The target is a bacterial acylphosphatase.

Target sequence: MATHLHITGIVQGVGYRASFDAEARRLNLSGWVRNRRDGSVEALVDGPAEAIENIIAWSRRGPSLARVTDVHVSVVDSPPPHPGRFEVLPTA

Starting nanobody, numbered sequentially along its chain: QLQLVESGGGLVQAGGSMRLSCAASGTSDILKMGWHRQAPGKQRELVAKIFLTAITYDDSVKGRFTISRDNTKNTVYLQMNSLKVEDTAVYYCAALPNTGPSKDYWGQGTQVTVSS

A model of the two together, with the target as the first chain:
């Protein structure tokens, strides 16, 4: 099981994806983050519940230049493809 | 707007049991639900929570209290067994919705009094 985040607002071009990657690595989370062509950011995270709670809270603030309007969280059945790694994926 | 209504508190003898309920209305998409308590003259403290699928208990209640959630009724319960006088407090339900403002919502609280 893994946790999916759909992140909307002014979240591209403001360092959000790179900051998310840094925070996820600091929390030892597995998964990935990517920009979407519709302007949103999408992430999949897996790890201890405390770390997941922390990254969700961080994601609702973001870096100083971001303006996050919503973070929608869901649980998905598929774990990240590379356990123990966190990746930045190409824009989809 | 999310609203929380607690019920089930009251007076109980030490060693006894009590079940608290908290019904949520206004949204069904809730990320976190749980119970906090505040004893006279003390700070409010976490008792138990359900975050996504994960359950957390304060060490002082592990093995005695059980939190559960009925998603069909959007209700969280706290089963309290082997109650002690030090469990006396106002118990508050808290919830965090999955969307909208990123803030916890609180019930009005229900008194639990454990007599020796």
């Amino acid at each position: 099981m893994a946790t999916h985040l759909h992140i909307t607002g002014i979240v591209q071009g403001v360092g959000y994806r790179a900051s998310f990657d840094a925070e996820a690595r600091r929390l030892n989370l597995s998964g990935w983050v990517r920009n979407r062509r519709d302007g949103s950011v999408e992430a999949l995270v897996d790890g201890p519940a405390e770390a997941i709670e922390n990254i969700i809270a961080w994601s609702r603030r973001g870096p100083s230049l971001a303006r996050v309007t919503d973070v929608h969280v869901s649980v998905v059945d598929s774990p990240p493809p590379h356990p123990g790694r966190f990746e930045v994926l190409p824009t989809a | 707007q999310l609203q929380l209504v607690e019920s089930g508190g009251g007076l109980v003898q030490a060693g006894g049991s009590m079940r608290l309920s908290c019904a949520a209305s206004g949204t069904s998409d809730i990320l976190k639900m749980g119970w906090h308590r505040q004893a006279p003259g003390k700070q409010r403290e976490l008792v138990a929570k359900i975050f996504l699928t994960a359950i957390t208990y304060d060490d002082s209640v592990k093995g005695r209290f059980t939190i559960s959630r009925d998603n069909t009724k959007n209700t969280v319960y706290l089963q309290m067994n082997s109650l002690k006088v030090e469990d006396t407090a106002v118990y508050y339900c808290a919830a965090l919705p999955n969307t909208g403002p990123s803030k916890d919502y609180w019930g009005q609280g229900t008194q639990v009094t454990v007599s020796s």

All structures and binding effects described here are computed estimates, and it would take experiments to confirm them.

Trial 1 gives the nanobody phenylalanine in place of Leu96 and glycine in place of Asn98, both in CDR3. Leu96 only grazes the target's Arg60, while Asn98 lies against target Val73, hydrogen-bonds to its backbone and uses its own backbone to bond to Arg60. Predicted affinity falls sharply. The variant has no reliable bound structure, so the contacts cannot show which mutation is responsible.

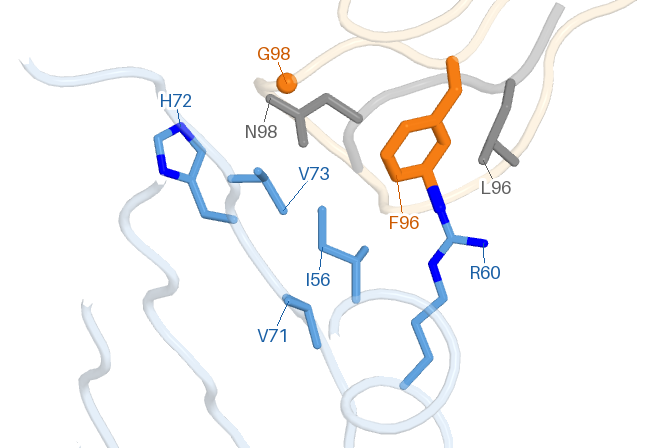
Glycine in place of Asn98 and phenylalanine in place of Leu96, with old side chains gray, new ones orange and target residues, including Arg60 and Val73, blue. The close-ups each come from a single predicted structure, whose polar contacts are dashed; only those that persist from model to model count as bonds in the text.

Trial 2 puts isoleucine in place of Leu31, a CDR1 residue resting on target Val73. The variant is a better predicted binder and becomes the working design. Ile31 still meets Val73, and the backbone of binder Pro97 gains a hydrogen bond to target Arg60. Moving the side chain's branch point may help the neighboring loops settle while preserving the hydrophobic contact.

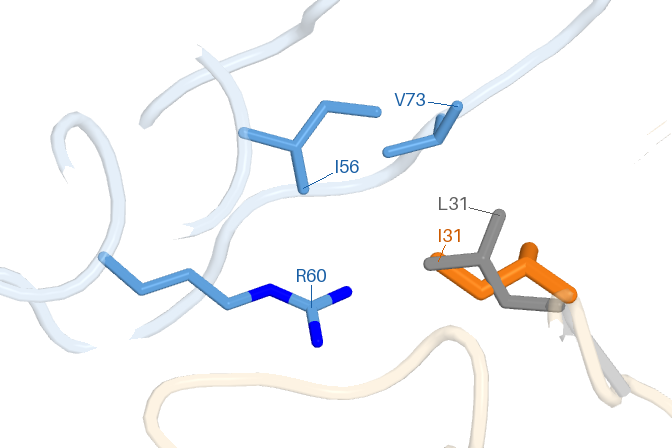
Isoleucine in place of Leu31, with target Ile56, Arg60 and Val73.

Trial 3 combines histidine in place of Phe51, in CDR2, with glutamate in place of Asn98. Phe51 covers Ile52, Glu53 and Ile56 on a target helix, and Asn98 holds Val73 on a target strand. Computed binding goes down steeply, and no dependable pose emerges. Disturbing both patches at once is a plausible cause.

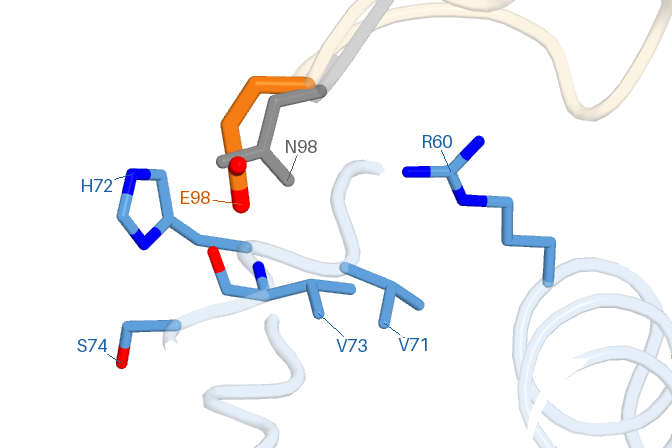
Glutamate in place of Asn98, overlaid on the earlier pose, with target Arg60, His72 and Val73.

In trial 4, CDR1 receives threonine in place of Asp29, which hydrogen-bonds to target His72. The mutation is predicted to weaken binding. Thr29 finds no lasting partner, although binder Thr99 now leans on His72 and binder Asn98 gains a backbone-to-backbone bond with target Val73. Aspartate's carboxylate probably suits the histidine better than a neutral hydroxyl does.

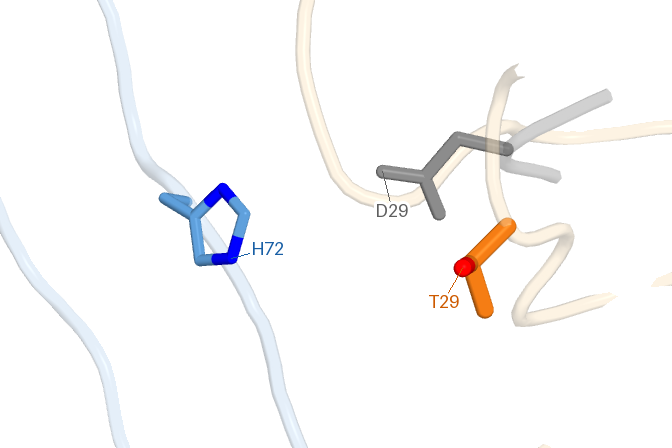
Threonine in place of Asp29, with target His72.

Trial 5 tests histidine in place of Asn98 together with glutamine in place of Gly100. Both original CDR3 residues form hydrogen bonds with the target, Asn98 to Val73 and Gly100, through its backbone, to Asp70. The result is a much poorer predicted binder. It cannot be placed on the target with confidence, so crowding by the larger side chains is only a possible explanation.

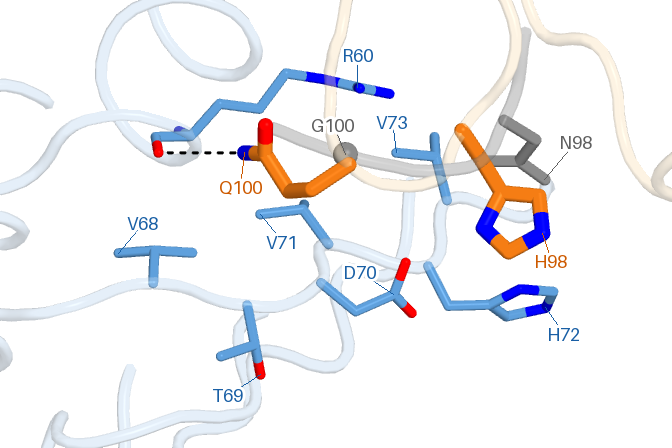
Histidine in place of Asn98 and glutamine in place of Gly100, with target Arg60, Asp70, His72 and Val73.

Trial 6 makes a single mutation, alanine in place of Asn98, trimming the side chain that sits against target Val73. This is predicted to be highly damaging. The backbone of Ala98 bonds to target Arg60 and Val73, and binder Thr99 picks up target His72, but position 98 no longer packs against Val73. Backbone bonds apparently cannot make up for the asparagine side chain.

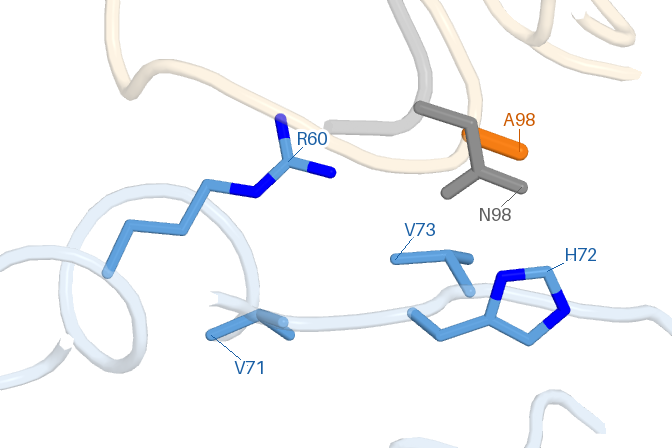
Alanine in place of Asn98, with target Arg60, Val71, His72 and Val73.

Trial 7 changes the same contact with target Val73, using threonine in place of Asn98. Predicted affinity falls a long way. Thr98 makes a backbone bond with target Ser74 instead, and binder Leu52 loses target Val75. The shorter, branched side chain seems to shift the nanobody along the strand into a less favorable fit.

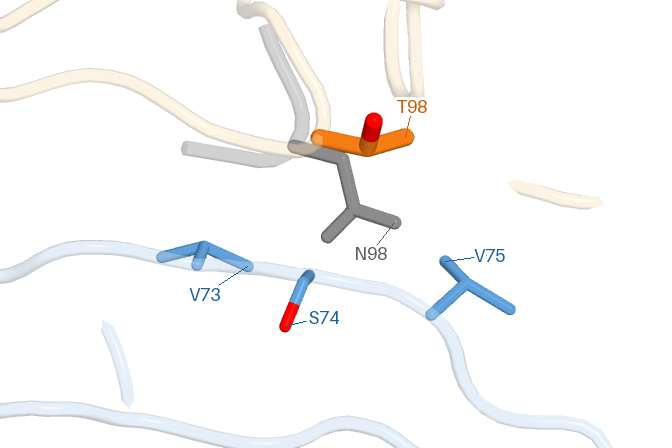
Threonine in place of Asn98, with the earlier binder overlaid on the new pose beside target Val73, Ser74 and Val75.

Trial 8 introduces isoleucine in place of Phe51, whose ring spans target Ile52, Glu53 and Ile56. The mutation is predicted to weaken binding greatly. Ile51 retains only Glu53, and a new contact between binder Leu52 and target Thr3 does not compensate. Hydrophobicity alone appears insufficient here, probably because reaching both target isoleucines takes a broad side chain.

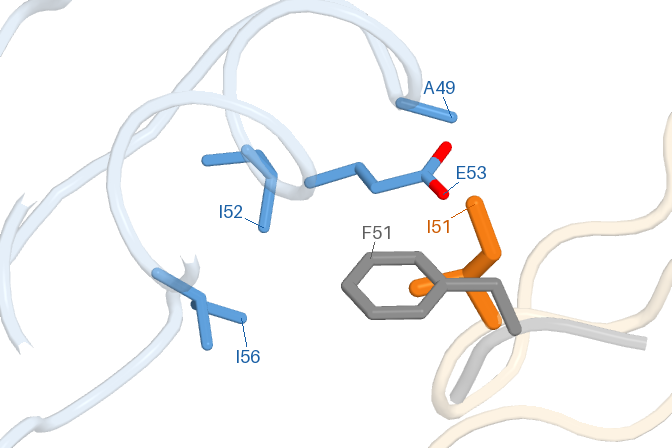
Isoleucine in place of Phe51, with target Ala49, Ile52, Glu53 and Ile56.

Trial 9 puts tryptophan in place of Ile31, the working design's CDR1 contact with target Val73. Computed binding goes down markedly. No trustworthy complex is available to inspect, but the indole may be too bulky for a space that accommodates leucine or isoleucine.

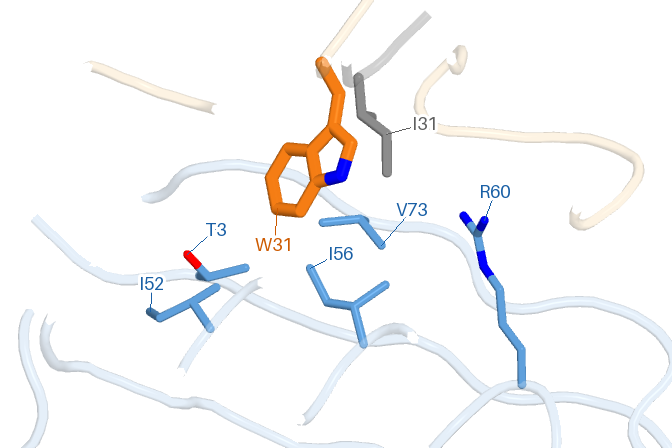
Tryptophan in place of Ile31, with target Thr3, Ile52, Ile56, Arg60 and Val73.

Trial 10 pairs valine in place of Ala54 with serine in place of Asn98. Ala54, in CDR2, just brushes target Ala49, while Asn98 engages target Val73. Together the mutations make a far poorer predicted binder. Val54 sits more fully on Ala49, and Ser98 forms backbone bonds with target Arg60 and Val73 but lacks the packing against Val73. The resemblance to alanine in trial 6 points to position 98, although valine's own effect is unknown.

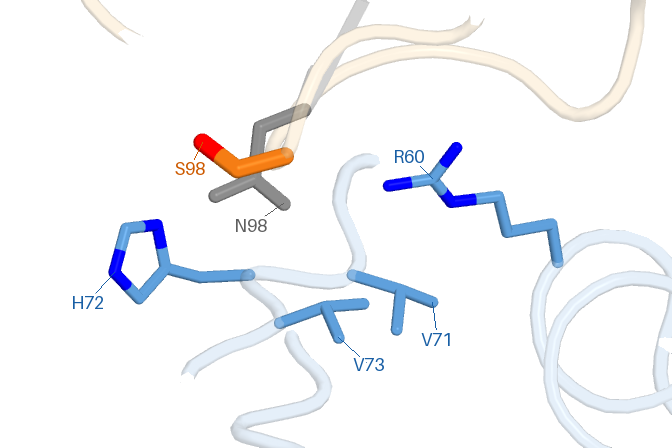
Serine in place of Asn98, with target Arg60, Val71, His72 and Val73.

Trial 11 swaps two CDR2 neighbors, with leucine in place of Phe51 and phenylalanine in place of Leu52. Phe51 lies on the target helix at Ile52, Glu53 and Ile56, and Leu52 on the target strand at Val73 and Val75. The swap is predicted to be very damaging. Leu51 keeps Ile52 and Glu53 but misses Ile56, while Phe52 touches both valines and target Ser74. Reduced coverage of the helix may contribute, though this trial alone cannot separate the mutations.

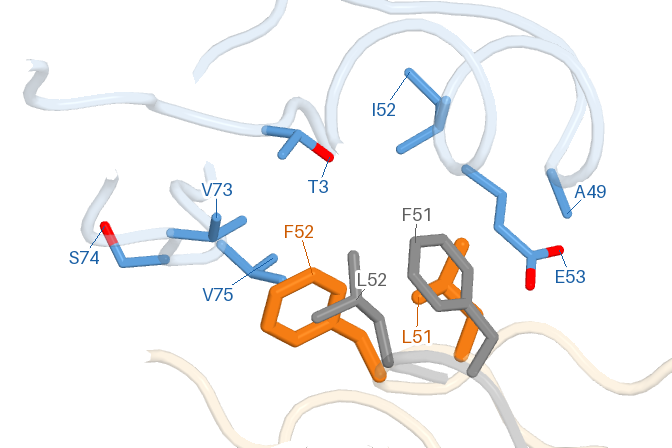
Leucine in place of Phe51 and phenylalanine in place of Leu52, with target Ile52, Glu53, Val73, Ser74 and Val75.

Trial 12 takes histidine in place of Phe51 on its own, changing the ring that faces target Ile52, Glu53 and Ile56. Predicted affinity falls. His51 contacts only Glu53, suggesting that a smaller, polar ring is a poor match for the two isoleucines. The loss is milder than in trial 3, so glutamate at position 98 likely added to the damage there.

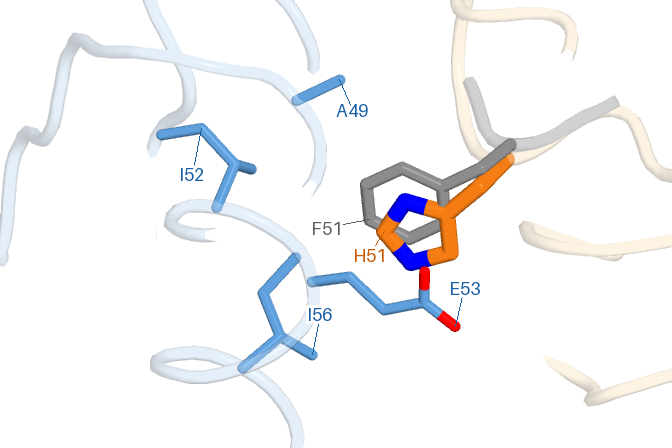
Histidine in place of Phe51, with target Ala49, Ile52, Glu53 and Ile56.

Trial 13 isolates phenylalanine in place of Leu52, the binder's contact with target Val73 and Val75. This variant is a poorer predicted binder. Phe52 keeps both valines and reaches target Met1, but binder Ile31 comes away from Val73, so the ring may gain its contact at a neighbor's expense. The larger loss in trial 11 suggests that leucine at position 51 carries a cost too.

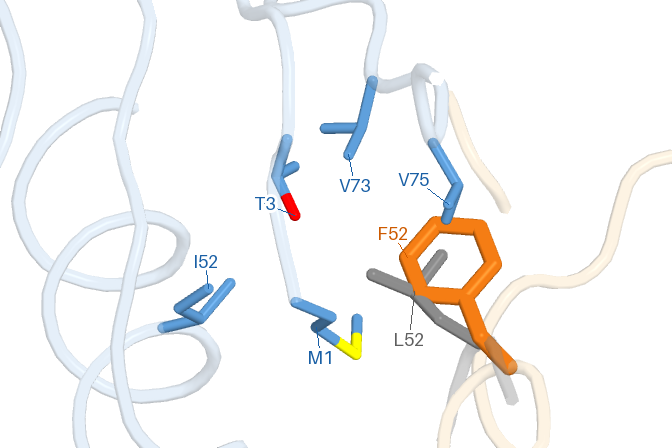
Phenylalanine in place of Leu52, with target Met1, Thr3, Val73 and Val75.

Trial 14 brings glutamate in place of Phe51 and asparagine in place of Gly100. Phe51 rests on the target helix, and the Gly100 backbone bonds to target Asp70. The pair is predicted to weaken binding severely, and the binding mode is left uncertain. A negative charge beside target Glu53 and two isoleucines is probably unfavorable, and losing glycine's flexibility could also matter.

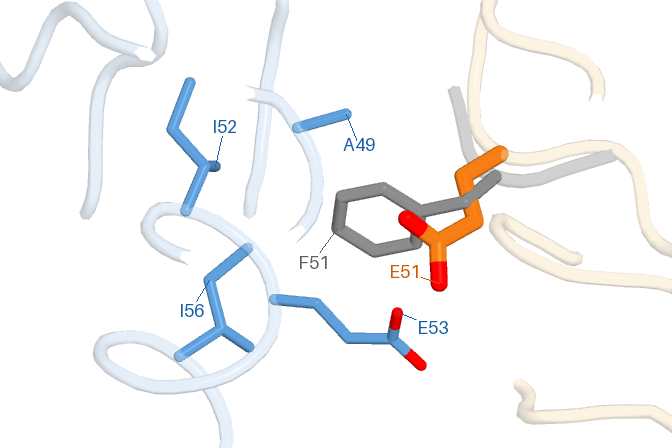
Glutamate in place of Phe51, overlaid on the earlier pose, with target Ile52, Glu53 and Ile56.

In trial 15, CDR3 takes lysine in place of Leu96 and aspartate in place of Pro101, each of which makes only glancing contact with target Arg60. Computed binding goes down. Neither new residue engages the target consistently, despite aspartate's potential to pair with arginine, and binder Pro97 loses its backbone bond to Arg60. The original residues may help mainly by shaping the loop.

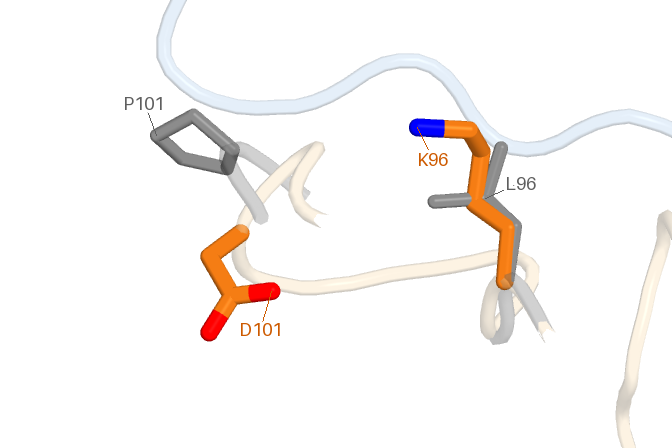
Aspartate in place of Pro101 and lysine in place of Leu96, with the earlier binder overlaid on the new pose and no target residue near enough to draw.

Trial 16 sets methionine in place of Phe51, opposite target Ile52, Glu53 and Ile56. The mutation is predicted to be damaging. Like isoleucine and histidine at this position, Met51 holds on to Glu53 alone. A flexible hydrophobic chain seems unable to reproduce the flat face of the phenyl ring.

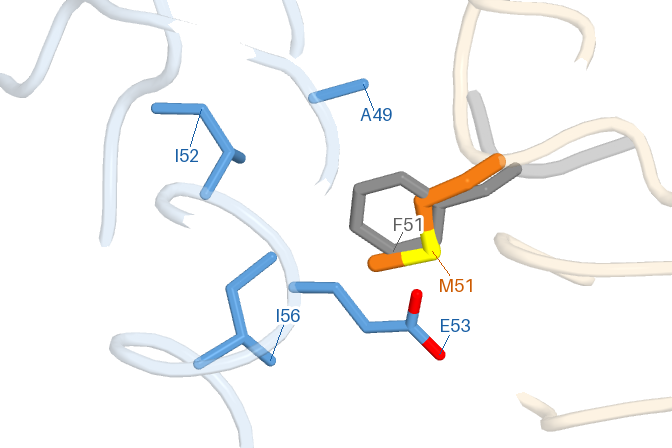
Methionine in place of Phe51, with target Ala49, Ile52, Glu53 and Ile56.

Trial 17 combines asparagine in place of Thr99 with histidine in place of Ser102. Both original CDR3 residues skim target Arg60, and Thr99 also brushes target Asp70. Predicted affinity rises, and both mutations join Ile31 in the working design. Asn99 stays as peripheral as threonine, whereas His102 settles against target Ile56, Ala57 and Arg60 and hydrogen-bonds to the arginine. A ring that offers both packing surface and a polar nitrogen plausibly suits this part of the helix, but neither mutation is tested alone, so the gain belongs to the pair.

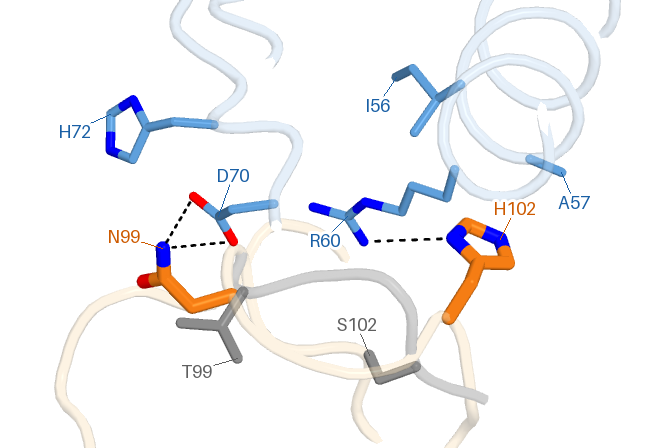
Histidine in place of Ser102 and asparagine in place of Thr99, with target Ile56, Ala57, Arg60, Asp70 and His72.

Trial 18 puts alanine in place of Asn98 and leucine in place of His102. In the working design, Asn98 now bonds to target Arg60, His72 and Val73 and packs against the valine, while His102 covers target Ile56, Ala57 and Arg60. Computed binding goes down sharply. Ala98 has just a backbone bond with Val73, and Leu102 touches only Arg60. Binder Asn99 gains contact with His72, but binder Leu52 loses Val73. Alanine is already costly in trial 6, so leucine's share is uncertain.

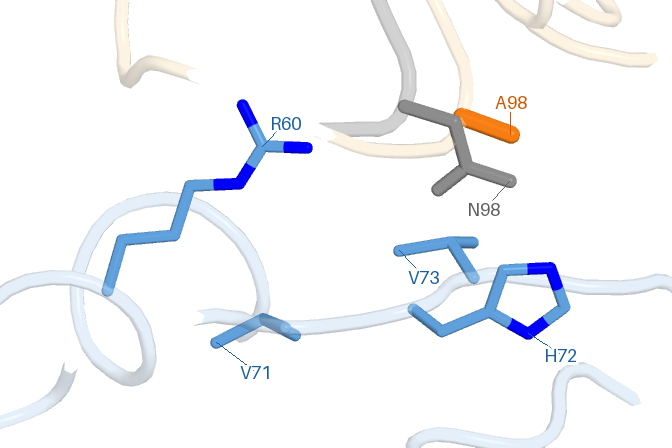
Alanine in place of Asn98, shown with target Arg60, Val71, His72 and Val73.

The best design overall comes from trial 17 and is a far better predicted binder than the starting nanobody. It carries isoleucine in place of Leu31, asparagine in place of Thr99 and histidine in place of Ser102, and its interface is modelled with confidence.

Final sequence: QLQLVESGGGLVQAGGSMRLSCAASGTSDIIKMGWHRQAPGKQRELVAKIFLTAITYDDSVKGRFTISRDNTKNTVYLQMNSLKVEDTAVYYCAALPNNGPHKDYWGQGTQVTVSS

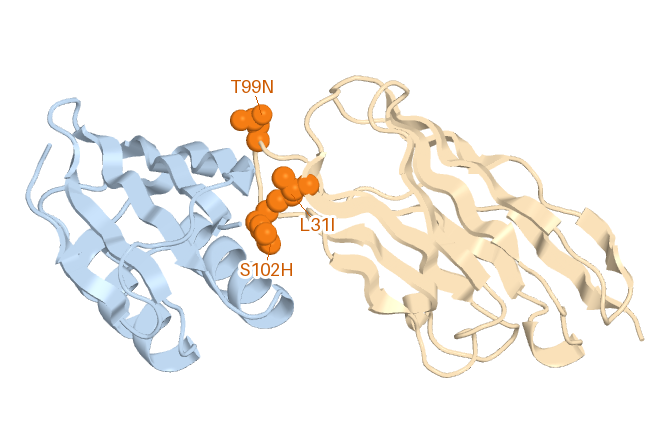
The final complex, with the target pale blue, the binder pale orange and the side chains that differ from the start as orange spheres.

The predictions favor a binder that holds the target's helix and strand together. On the helix, they favor phenylalanine at binder position 51, covering target Ala49, Ile52, Glu53 and Ile56. Binder Lys32 and Lys49 form salt bridges with Glu53, though neither is varied. Binder His102, introduced with Asn99, extends the contact to target Ala57 and Arg60, and the backbone of binder Pro97 also bonds to that arginine.

On the strand, the predictions favor asparagine at binder position 98, where it combines packing on target Val73 with hydrogen bonds to that residue and target His72. They also prefer medium-sized aliphatic side chains, binder Ile31 and Leu52, against the target's valines, and aspartate over threonine at binder position 29.

The main changes to avoid in the binder are replacements of Phe51 or Asn98, since every variant that alters either has lower predicted affinity. The predictions also disfavor bulky aromatics at positions 31 and 52, and the charged pair tried at positions 96 and 101.